# Designing a minibinder against protease synthase and sporulation negative regulatory protein PAI 1

The target is PAI 1 from an unclassified Bacteroidota organism.

Target sequence: MNPSGSLNFEGTESLTSMITIKEVGPAHFEMLAELGRKAFYEAFSEHNDPDDMQAYLDLAFNPETIKKQLEDPGVTYLVAYWKDLPVGYAKLKQSDVPEKLAGKSAIQLERIYALQEFVGKKVGKALMEACIRIAKSHNYDAMWLGVWQQNDRAISFYKKWGFTVIGTKQFIIGKDVNDDFVMSLDLNQKGSSQM

Starting binder sequence: MSSRKSIFKNIFKAIKKLLKRIDEKMFKEIIQMLLFDGSSSKNEEEIMQKVFEKIKERNPHLSSSDIEEILKALRAFASFFDSPIMFAD

Predicted starting complex, target first:
């Protein structure tokens, strides 16, 4: 079911094996929490203590936390389905705008994930297309993200979509300095809203 | 130590250290504030001040220096949680 009624991605899937993208609402909080936990576990469980990983997942992907996020008008979750099976998701969030985008209407692509079995099956492409369409439909000028500077695969993917590096961001864990690029996609400098 | 997985391990060590200094219920409440209030706020300093006061109220014996150290670890945790993007294709 399309919970918003304003966007319908079901019409973009016309092949029997193709991916369907849906914007999900608060009623889907348990499914989304489970999907998020599985995707995060697959990405980060190697070389981490299983009990520590479980404790983190219970905190970060707590169903009530996810439900509250789904109730927040500044947060949008999109879920990718493969033959009705949820296999990936993306999260768009209104957040503090990077300095280089000051004065622009900008939205953050905070998360984009696919389950490992579905990596390489165009799930990321479908999710990104939907994120861009939604951001444009809400009249955002830019979409931005942070990406670890050594994640060459992700950076390559974002560049194919037209994201460019606009800055850097550090975060420090103990004595470890960790560097992210801040990347931005210009959504609609020459276009108009769909009004 | 350049892998994103190693960074997560170090963040989690910091979390365990925090749990020894504040109770688990307070930790969860603070993380909720960081995940929700931080996402909707245009003033991170205001959010961090609310967290500081909450820790101080529930833990009157912690020094301001102890609380600042706790806030630094919580900020690192929140930054990691809000930053990870897993490439999907």
């Amino acid at each position: 079911m399309n919970p918003s009624g304003s966007l319908n991605f079901e019409g973009t899937e016309s092949l029997t094996s193709m991916i369907t993208i849906k914007e999900v609402g608060p009623a889907h909080f348990e499914m989304l929490a489970e999907l998020g936990r599985k995707a995060f576990y697959e990405a980060f469980s190697e070389h981490n203590d299983p009990d520590d990983m479980q404790a983190y997942l219970d905190l970060a992907f707590n169903p009530e936390t996810i439900k509250k996020q789904l109730e927040d008008p500044g947060v949008t979750y999109l879920v990718a389905y493969w033959k009705d099976l949820p296999v990936g998701y993306a999260k768009l969030k209104q957040s503090d705008v990077p300095e280089k985008l000051a004065g622009k209407s900008a939205i953050q692509l905070e998360r984009i994930y696919a389950l490992q079995e579905f990596v390489g099956k165009k799930v990321g492409k479908a999710l990104m297309e939907a994120c861009i369409r939604i951001a444009k439909s809400h009249n955002y000028d830019a979409m931005w993200l942070g990406v670890w500077q050594q994640n060459d695969r992700a950076i390559s993917f974002y560049k194919k979509w037209g994201f460019t590096v606009i800055g850097t961001k550090q975060f420090i864990i103990g004595k470890d300095v960790n560097d992210d690029f801040v990347m931005s996609l210009d959504l609609n400098q020459k276009g108009s809203s769909q009004m | 130590m350049s892998s994103r997985k190693s960074i997560f391990k170090n963040i989690f060590k910091a979390i365990k250290k925090l749990l020894k200094r504040i109770d688990e219920k307070m930790f969860k409440e603070i993380i909720q504030m960081l995940l929700f209030d931080g996402s909707s706020s245009k003033n991170e300093e205001e959010i961090m001040q609310k967290v500081f006061e909450k820790i101080k109220e529930r833990n009157p014996h912690l020094s301001s220096s102890d609380i600042e150290e706790i806030l630094k670890a919580l900020r690192a945790f929140a930054s990691f949680f809000d930053s990870p993007i897993m490439f999907a294709d």

All structures and binding effects described here are computational predictions, not experimental observations.

## Round 1: Phe8 to Tyr, Leu35 to Gln, Phe77 to Met

Mutating binder Phe8 to Tyr, Leu35 to Gln and Phe77 to Met is predicted to weaken binding, so the starting design remains the incumbent, the best so far. Phe8, in helix 1, nestles among target Phe40, Phe44, Asn48, Met53 and Tyr56; Phe77 also meets target Tyr56, and Leu35 grazes target Thr65. The variant cannot be placed reliably, but a hydroxyl may suit Phe8's largely nonpolar surroundings poorly.

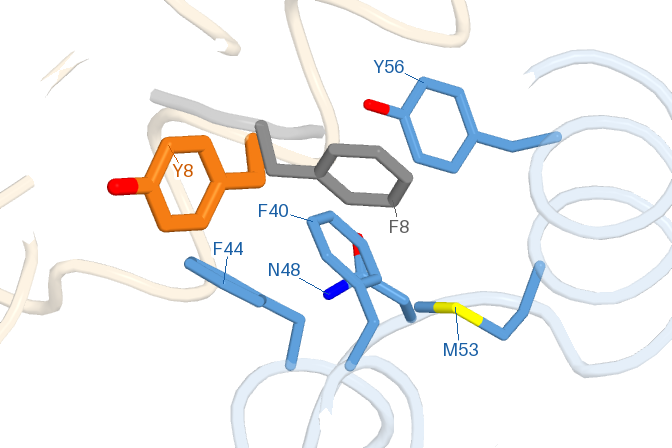
Phe8 to Tyr, overlaid on the earlier pose near target Phe40, Phe44 and Tyr56, with the old side chain gray, the new orange and target residues blue. Only one of the repeated predictions is pictured each time, with dashes for its possible hydrogen bonds; the text goes by what most predictions agree on, which may be fewer bonds.

## Round 2: Phe81 to His, Ile85 to Gly, Ala88 to Asn

Changing Phe81 to His, Ile85 to Gly and Ala88 to Asn leaves predicted binding about the same, and the incumbent stays. In helix 4, His81 gives up phenylalanine's contacts with target Tyr56, Ala60, Phe61 and Arg111. In the tail, Gly85 gains a backbone hydrogen bond with target Ile112, possibly compensating, while Asn88 remains peripheral.

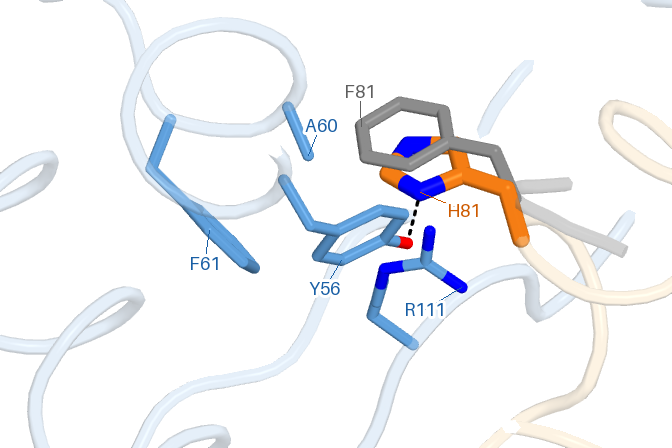
Phe81 to His, with target Tyr56, Ala60, Phe61 and Arg111.

## Round 3: Phe12 to Leu, Phe36 to Leu, Phe87 to Pro, Asp89 to Ile

Together, Phe12 to Leu, Phe36 to Leu, Phe87 to Pro and Asp89 to Ile are predicted to strengthen binding, giving a new incumbent. Leu12 still meets target Tyr56 and Leu36 target Thr65 and Lys68, suggesting neither needs a ring. Pro87 lies against target Tyr113, replacing contacts with Arg153 and Ala154. Ile89 trades a hydrogen bond to target Lys122 for nonpolar contact with Phe157, a plausible but unisolated benefit.

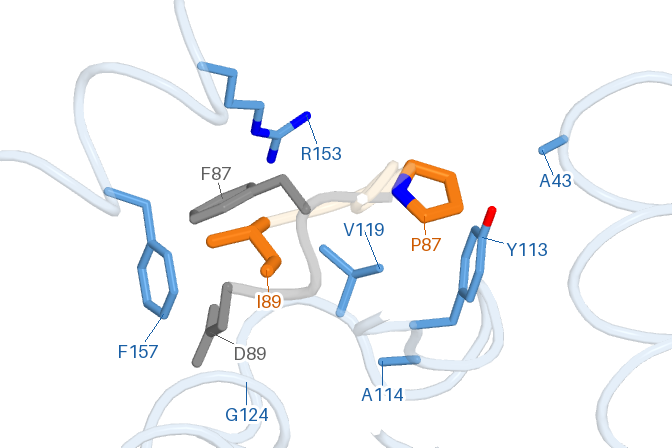
Asp89 to Ile and Phe87 to Pro, with target Tyr113, Arg153 and Phe157.

## Round 4: Ile85 to Gly, Ala88 to Gln

Ile85 to Gly with Ala88 to Gln makes little predicted difference and is not retained. Gly85 forfeits packing against target Phe44 and Tyr113, while Gln88 meets target Val119 as alanine does. These tail side chains appear to be tolerant of change.

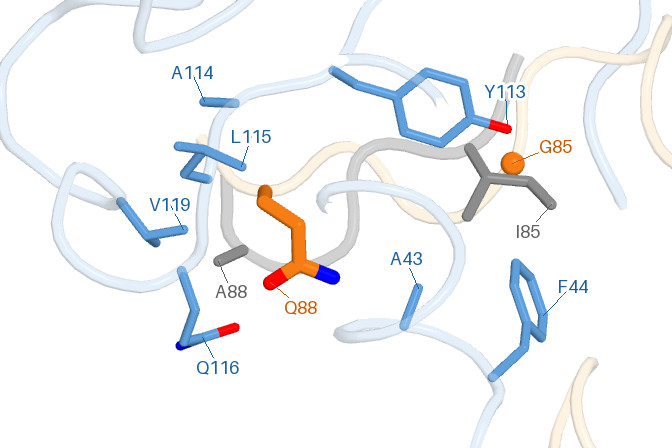
Ala88 to Gln and Ile85 to Gly, with target Phe44, Tyr113 and Val119.

## Round 5: Ser3 to Ile, Ile11 to Glu, Ser41 to Glu, Lys42 to His

The combination of Ser3 to Ile, Ile11 to Glu, Ser41 to Glu and Lys42 to His is predicted to weaken binding sharply and is discarded. No dependable pose emerges. Ile11, in helix 1, rests on target Phe171 and Ile173, where a carboxylate would probably be costly to bury; the other mutated residues have little or no target contact.

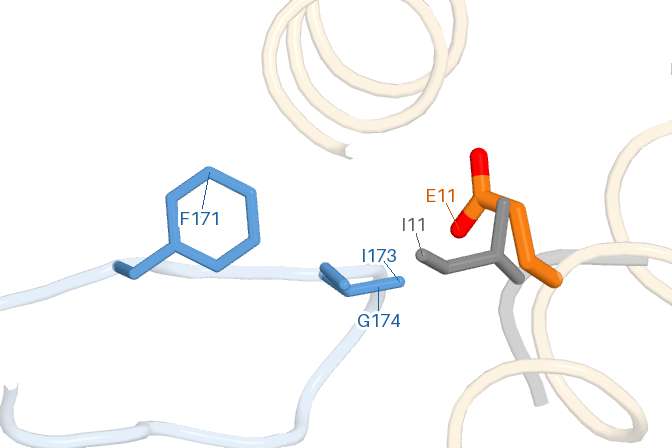
Ile11 to Glu, with target Phe171, Ile173 and Gly174.

## Round 6: Phe81 to His, Ser83 to Met

Pairing Phe81 to His with Ser83 to Met is predicted to strengthen binding, and this variant becomes the incumbent. His81 loses target Tyr56 but keeps Ala60, Phe61 and Arg111, hydrogen bonding to the last. Met83 exchanges serine's hydrogen bond to target Asp180 for glancing contacts nearby. Histidine combines a flat ring with polar atoms, which may suit this mixed surface, although round 2 suggests any benefit depends on context.

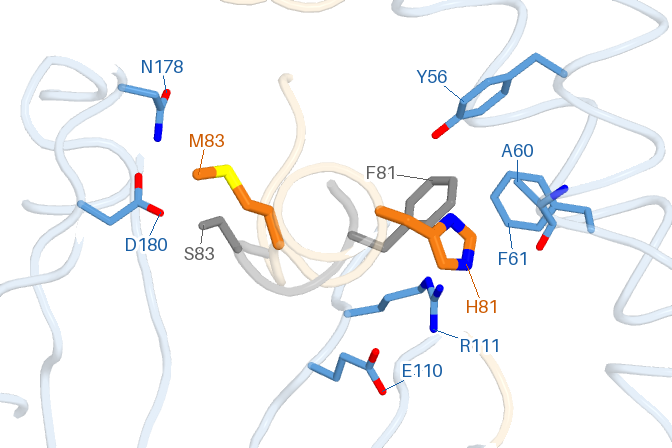
Phe81 to His and Ser83 to Met, with target Ala60, Phe61, Arg111 and Asp180.

## Round 7: Asn10 to Ile, Ile11 to Trp

Asn10 to Ile and Ile11 to Trp are predicted to weaken binding, so the incumbent stands. Ile10 cannot make asparagine's hydrogen bond to target Asp176, and Trp11 leaves target Phe171 and Ile173 for Tyr56. The salt bridge from binder Lys5 to target Glu46 also disappears, suggesting that the bulky indole displaces helix 1.

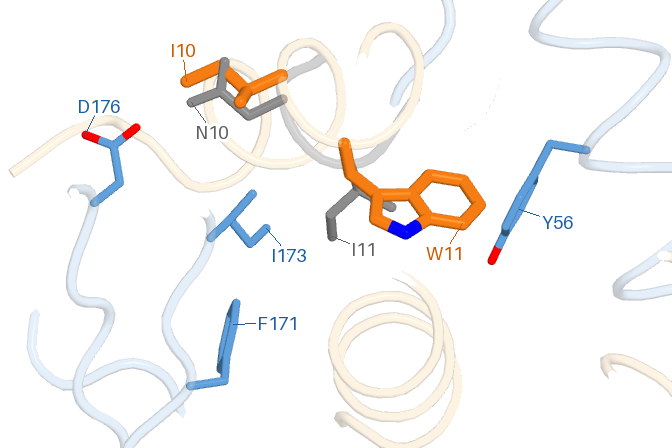
Asn10 to Ile and Ile11 to Trp, with target Tyr56, Phe171, Ile173 and Asp176.

## Round 8: Phe27 to Tyr, Ile31 to Arg, Ile89 to Lys

Introducing Phe27 to Tyr, Ile31 to Arg and Ile89 to Lys is predicted to weaken binding, and none is kept. In helix 2, Tyr27 and Arg31 still touch target Leu59, but bring polar groups to a hydrophobic partner. Lys89 loses target Phe157 and only skims Arg153, whose like charge may repel it.

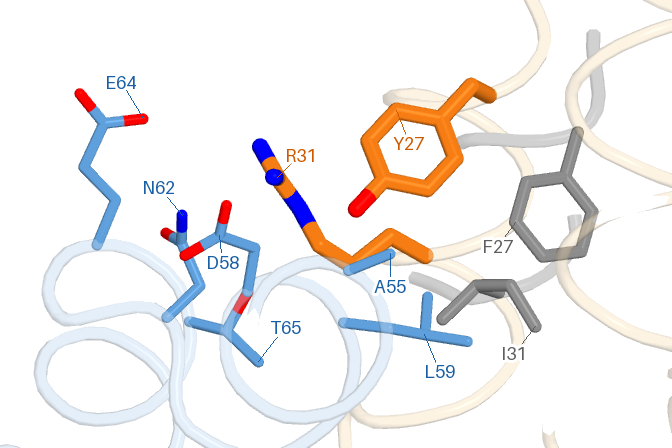
Ile31 to Arg and Phe27 to Tyr, with target Asp58 and Leu59.

## Round 9: Gly38 to Glu, Phe80 to Trp

With Gly38 to Glu and Phe80 to Trp, binding is predicted to weaken, leaving the incumbent in place. Loop residue Glu38 loses glycine's slight contact with target Lys93 and Gln94. Trp80, in helix 4, retains target Phe40 and Phe44, yet binder Arg4 and Lys9 lose hydrogen bonds. The larger ring may crowd neighboring helix 1.

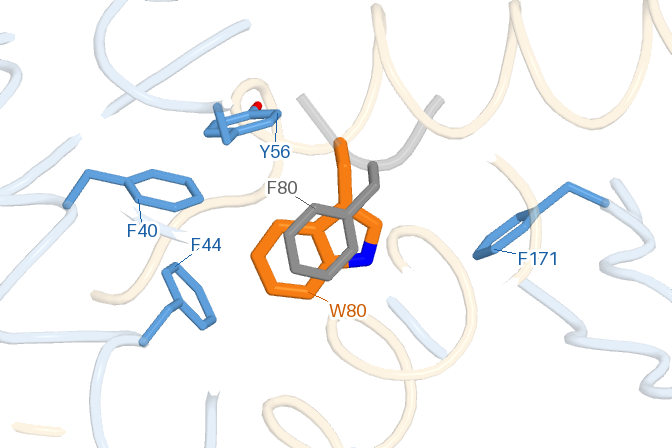
Phe80 to Trp, with target Phe40, Phe44, Tyr56 and Phe171.

## Round 10: Pro84 to Val, Met86 to Asn

Predicted binding hardly changes with Pro84 to Val and Met86 to Asn, and the incumbent is retained. Val84 abandons proline's contacts with target Glu110 and Arg111. Asn86 moves from target Tyr113 to Val119 and Arg153, hydrogen bonding to the arginine. The tail seems to exchange one arrangement for a comparable one.

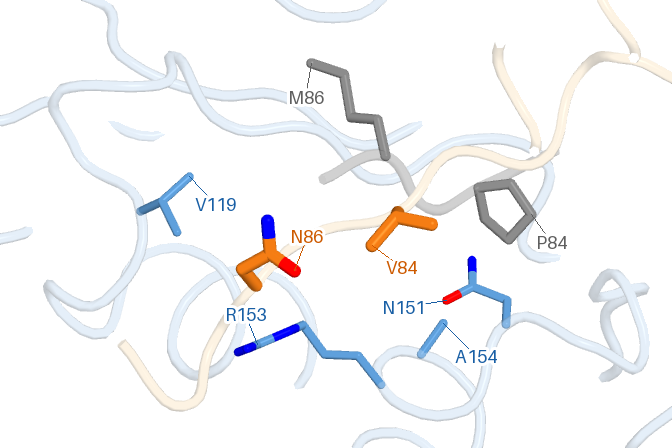
Met86 to Asn and Pro84 to Val, with the old binder overlaid on the new pose near target Val119 and Arg153.

## Round 11: Asn10 to Val, Asp82 to Ile

Asn10 to Val plus Asp82 to Ile is predicted to weaken binding and is set aside. Ile82, in helix 4, removes a like-charge pairing with target Glu110, but puts a hydrocarbon beside that carboxylate. Val10 keeps target Ile173 while losing the hydrogen bond to Asp176, as in round 7. Relieving repulsion apparently does not offset the other changes.

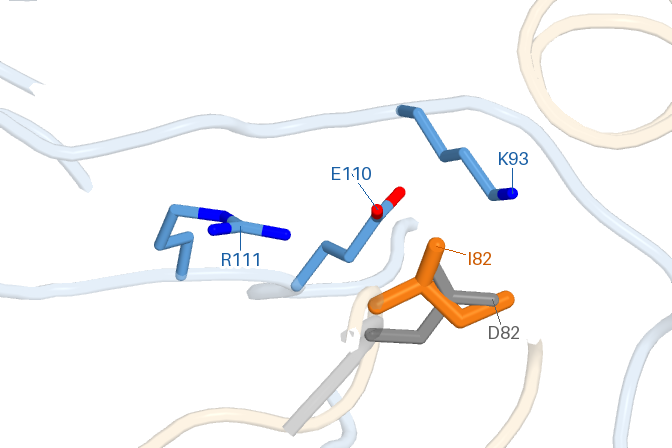
Asp82 to Ile, with target Lys93, Glu110 and Arg111.

## Round 12: Leu36 to Phe, Ala73 to Pro, Ser79 to Asp

Mutating Leu36 to Phe, Ala73 to Pro and Ser79 to Asp is predicted to weaken binding, so the incumbent continues. The restored Phe36 lacks leucine's contacts with target Thr65 and Lys68. Pro73 loses a marginal contact with target Ile173 and could distort helix 4, while charged Asp79 largely withdraws from nonpolar target Phe171.

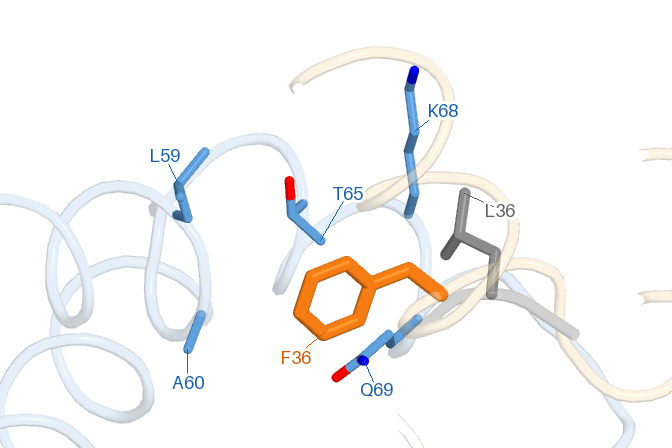
Leu36 to Phe, with target Thr65, Lys68 and Gln69.

## Round 13: Lys9 to Leu, Asn43 to Ala, Ile85 to His

Lys9 to Leu, Asn43 to Ala and Ile85 to His leave predicted binding essentially level and are not adopted. Leu9 replaces hydrogen bonds to target His47 and Asn48 with packing on Asn48, and Ala43 loses only a faint touch on target Asp96. His85 shifts from target Ala154 to Phe44 and Tyr113, hydrogen bonding to the tyrosine. Gains and losses may cancel.

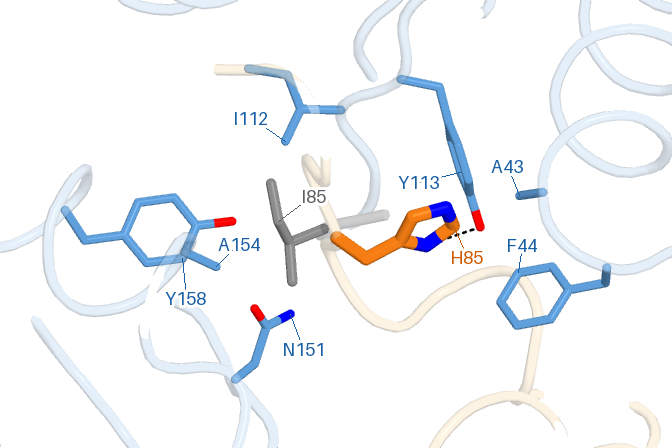
Ile85 to His, with target Phe44, Tyr113 and Ala154.

## Round 14: Ala14 to Ser, Leu36 to Ala, Phe80 to His

Ala14 to Ser, Leu36 to Ala and Phe80 to His are predicted to weaken binding severely and are dropped. The complex cannot be modelled with confidence. Each mutation reduces nonpolar surface at an existing contact: Ala14 with target Ile173, Leu36 with Thr65 and Lys68, and Phe80 with Phe40 and Phe44. A polar ring against those phenylalanines is a likely liability.

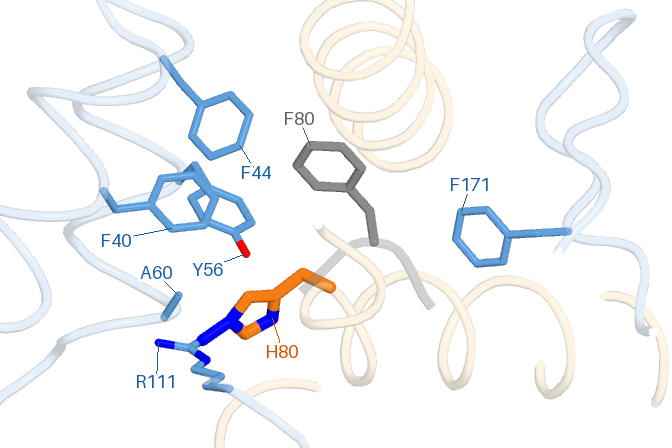
Phe80 to His, with target Phe40, Phe44 and Tyr56.

## Round 15: Ser2 to Lys, Phe27 to Ala

Ser2 to Lys together with Phe27 to Ala is predicted to strengthen binding, and both enter the incumbent. Near the N-terminus, Lys2 reaches target Asp176 where serine has no stable contact; the opposite charges may help. Ala27 nearly relinquishes target Leu59, suggesting that the ring is dispensable.

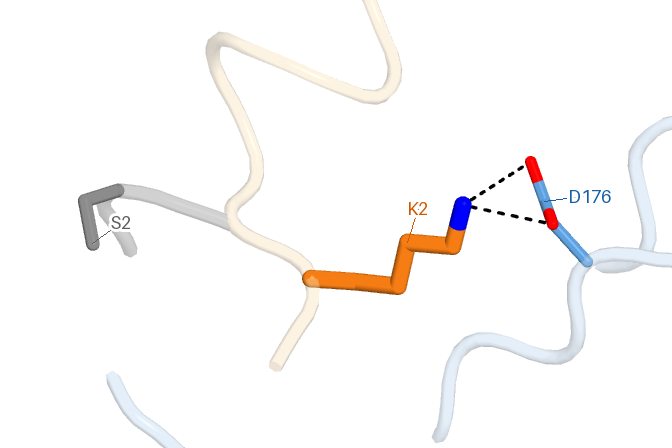
Ser2 to Lys, with the old binder overlaid on the new pose beside target Asp176.

## Round 16: Arg4 to Gly, Leu35 to Gln

Replacing Arg4 with Gly and Leu35 with Gln is predicted to weaken binding, and the incumbent holds. Gly4 loses most of arginine's contact with target Trp148 and may loosen helix 1. Gln35 keeps target Thr65 and adds hydrogen bonds to Ala60 and Gln69, which do not rescue the pair.

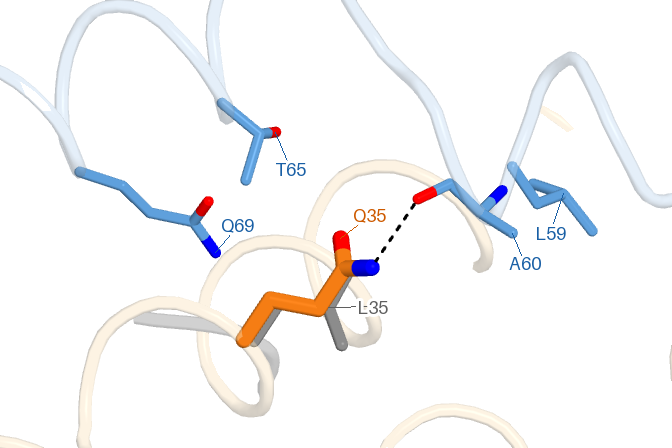
Leu35 to Gln, with target Ala60, Thr65 and Gln69.

## Round 17: Ala76 to Asn, Pro84 to Val, Ile85 to Ser

Ala76 to Asn, Pro84 to Val and Ile85 to Ser are predicted to strengthen binding and are carried forward. Asn76, in helix 4, keeps target Ile173 and adds a hydrogen bond to the Gly174 backbone. Where proline touches target Arg111, Val84 meets Phe44 and forms backbone hydrogen bonds to Arg111 and Tyr113. Ser85 loses a backbone bond to target Asn151. Removing proline frees a backbone amide, but valine makes no such bonds in round 10, so its neighbors probably matter.

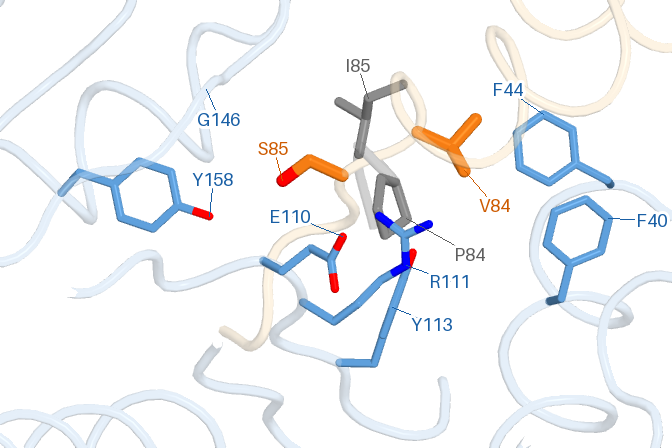
Ile85 to Ser and Pro84 to Val, with target Phe44, Arg111 and Tyr113.

## What the target wants from a binder

The round 17 design is the overall best, combining the mutations of rounds 3, 6, 15 and 17. It has a confidently modelled interface and is predicted to bind far more strongly than the start.

Final binder sequence: MKSRKSIFKNILKAIKKLLKRIDEKMAKEIIQMLLLDGSSSKNEEEIMQKVFEKIKERNPHLSSSDIEEILKALRNFASFHDMVSMPAI

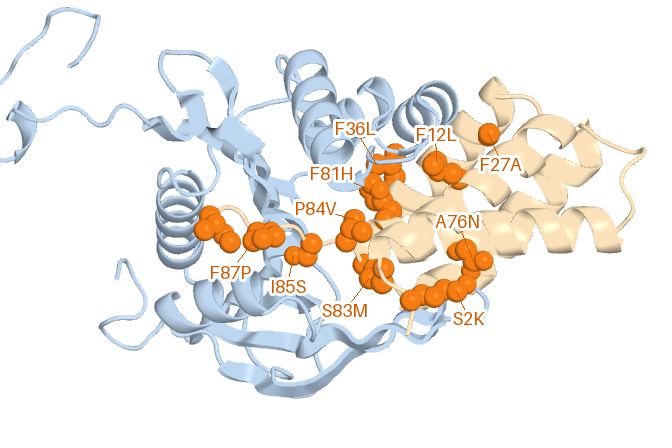
The final complex, with the target pale blue, the binder pale orange and side chains that differ from the start as orange spheres.

The predictions favor a nonpolar core: binder Phe8 and Phe80 against target Phe40 and Phe44, with Ile11, Leu12 and Phe77 around target Tyr56. Binder Ile31 covers target Leu59, Leu35 and Leu36 meet target Thr65, and Ile7 and Met83 lie on target Ile173.

Around this core, they favor basic side chains at binder positions 2, 4, 5 and 16, facing target Asp176, Asp180, Glu46 and Asp52, respectively. Binder Asn76 supplies a hydrogen bond to target Gly174, and the backbones of His81 and Val84 engage the target strand carrying Arg111 and Tyr113. Binder positions 85 and 88 tolerate varied chemistry.

Although mutations are only tested in groups, the predictions argue against added polarity at binder positions 8, 11, 31, 35 and 80, tryptophan at 11 or 80, and stripping the side chain from Arg4.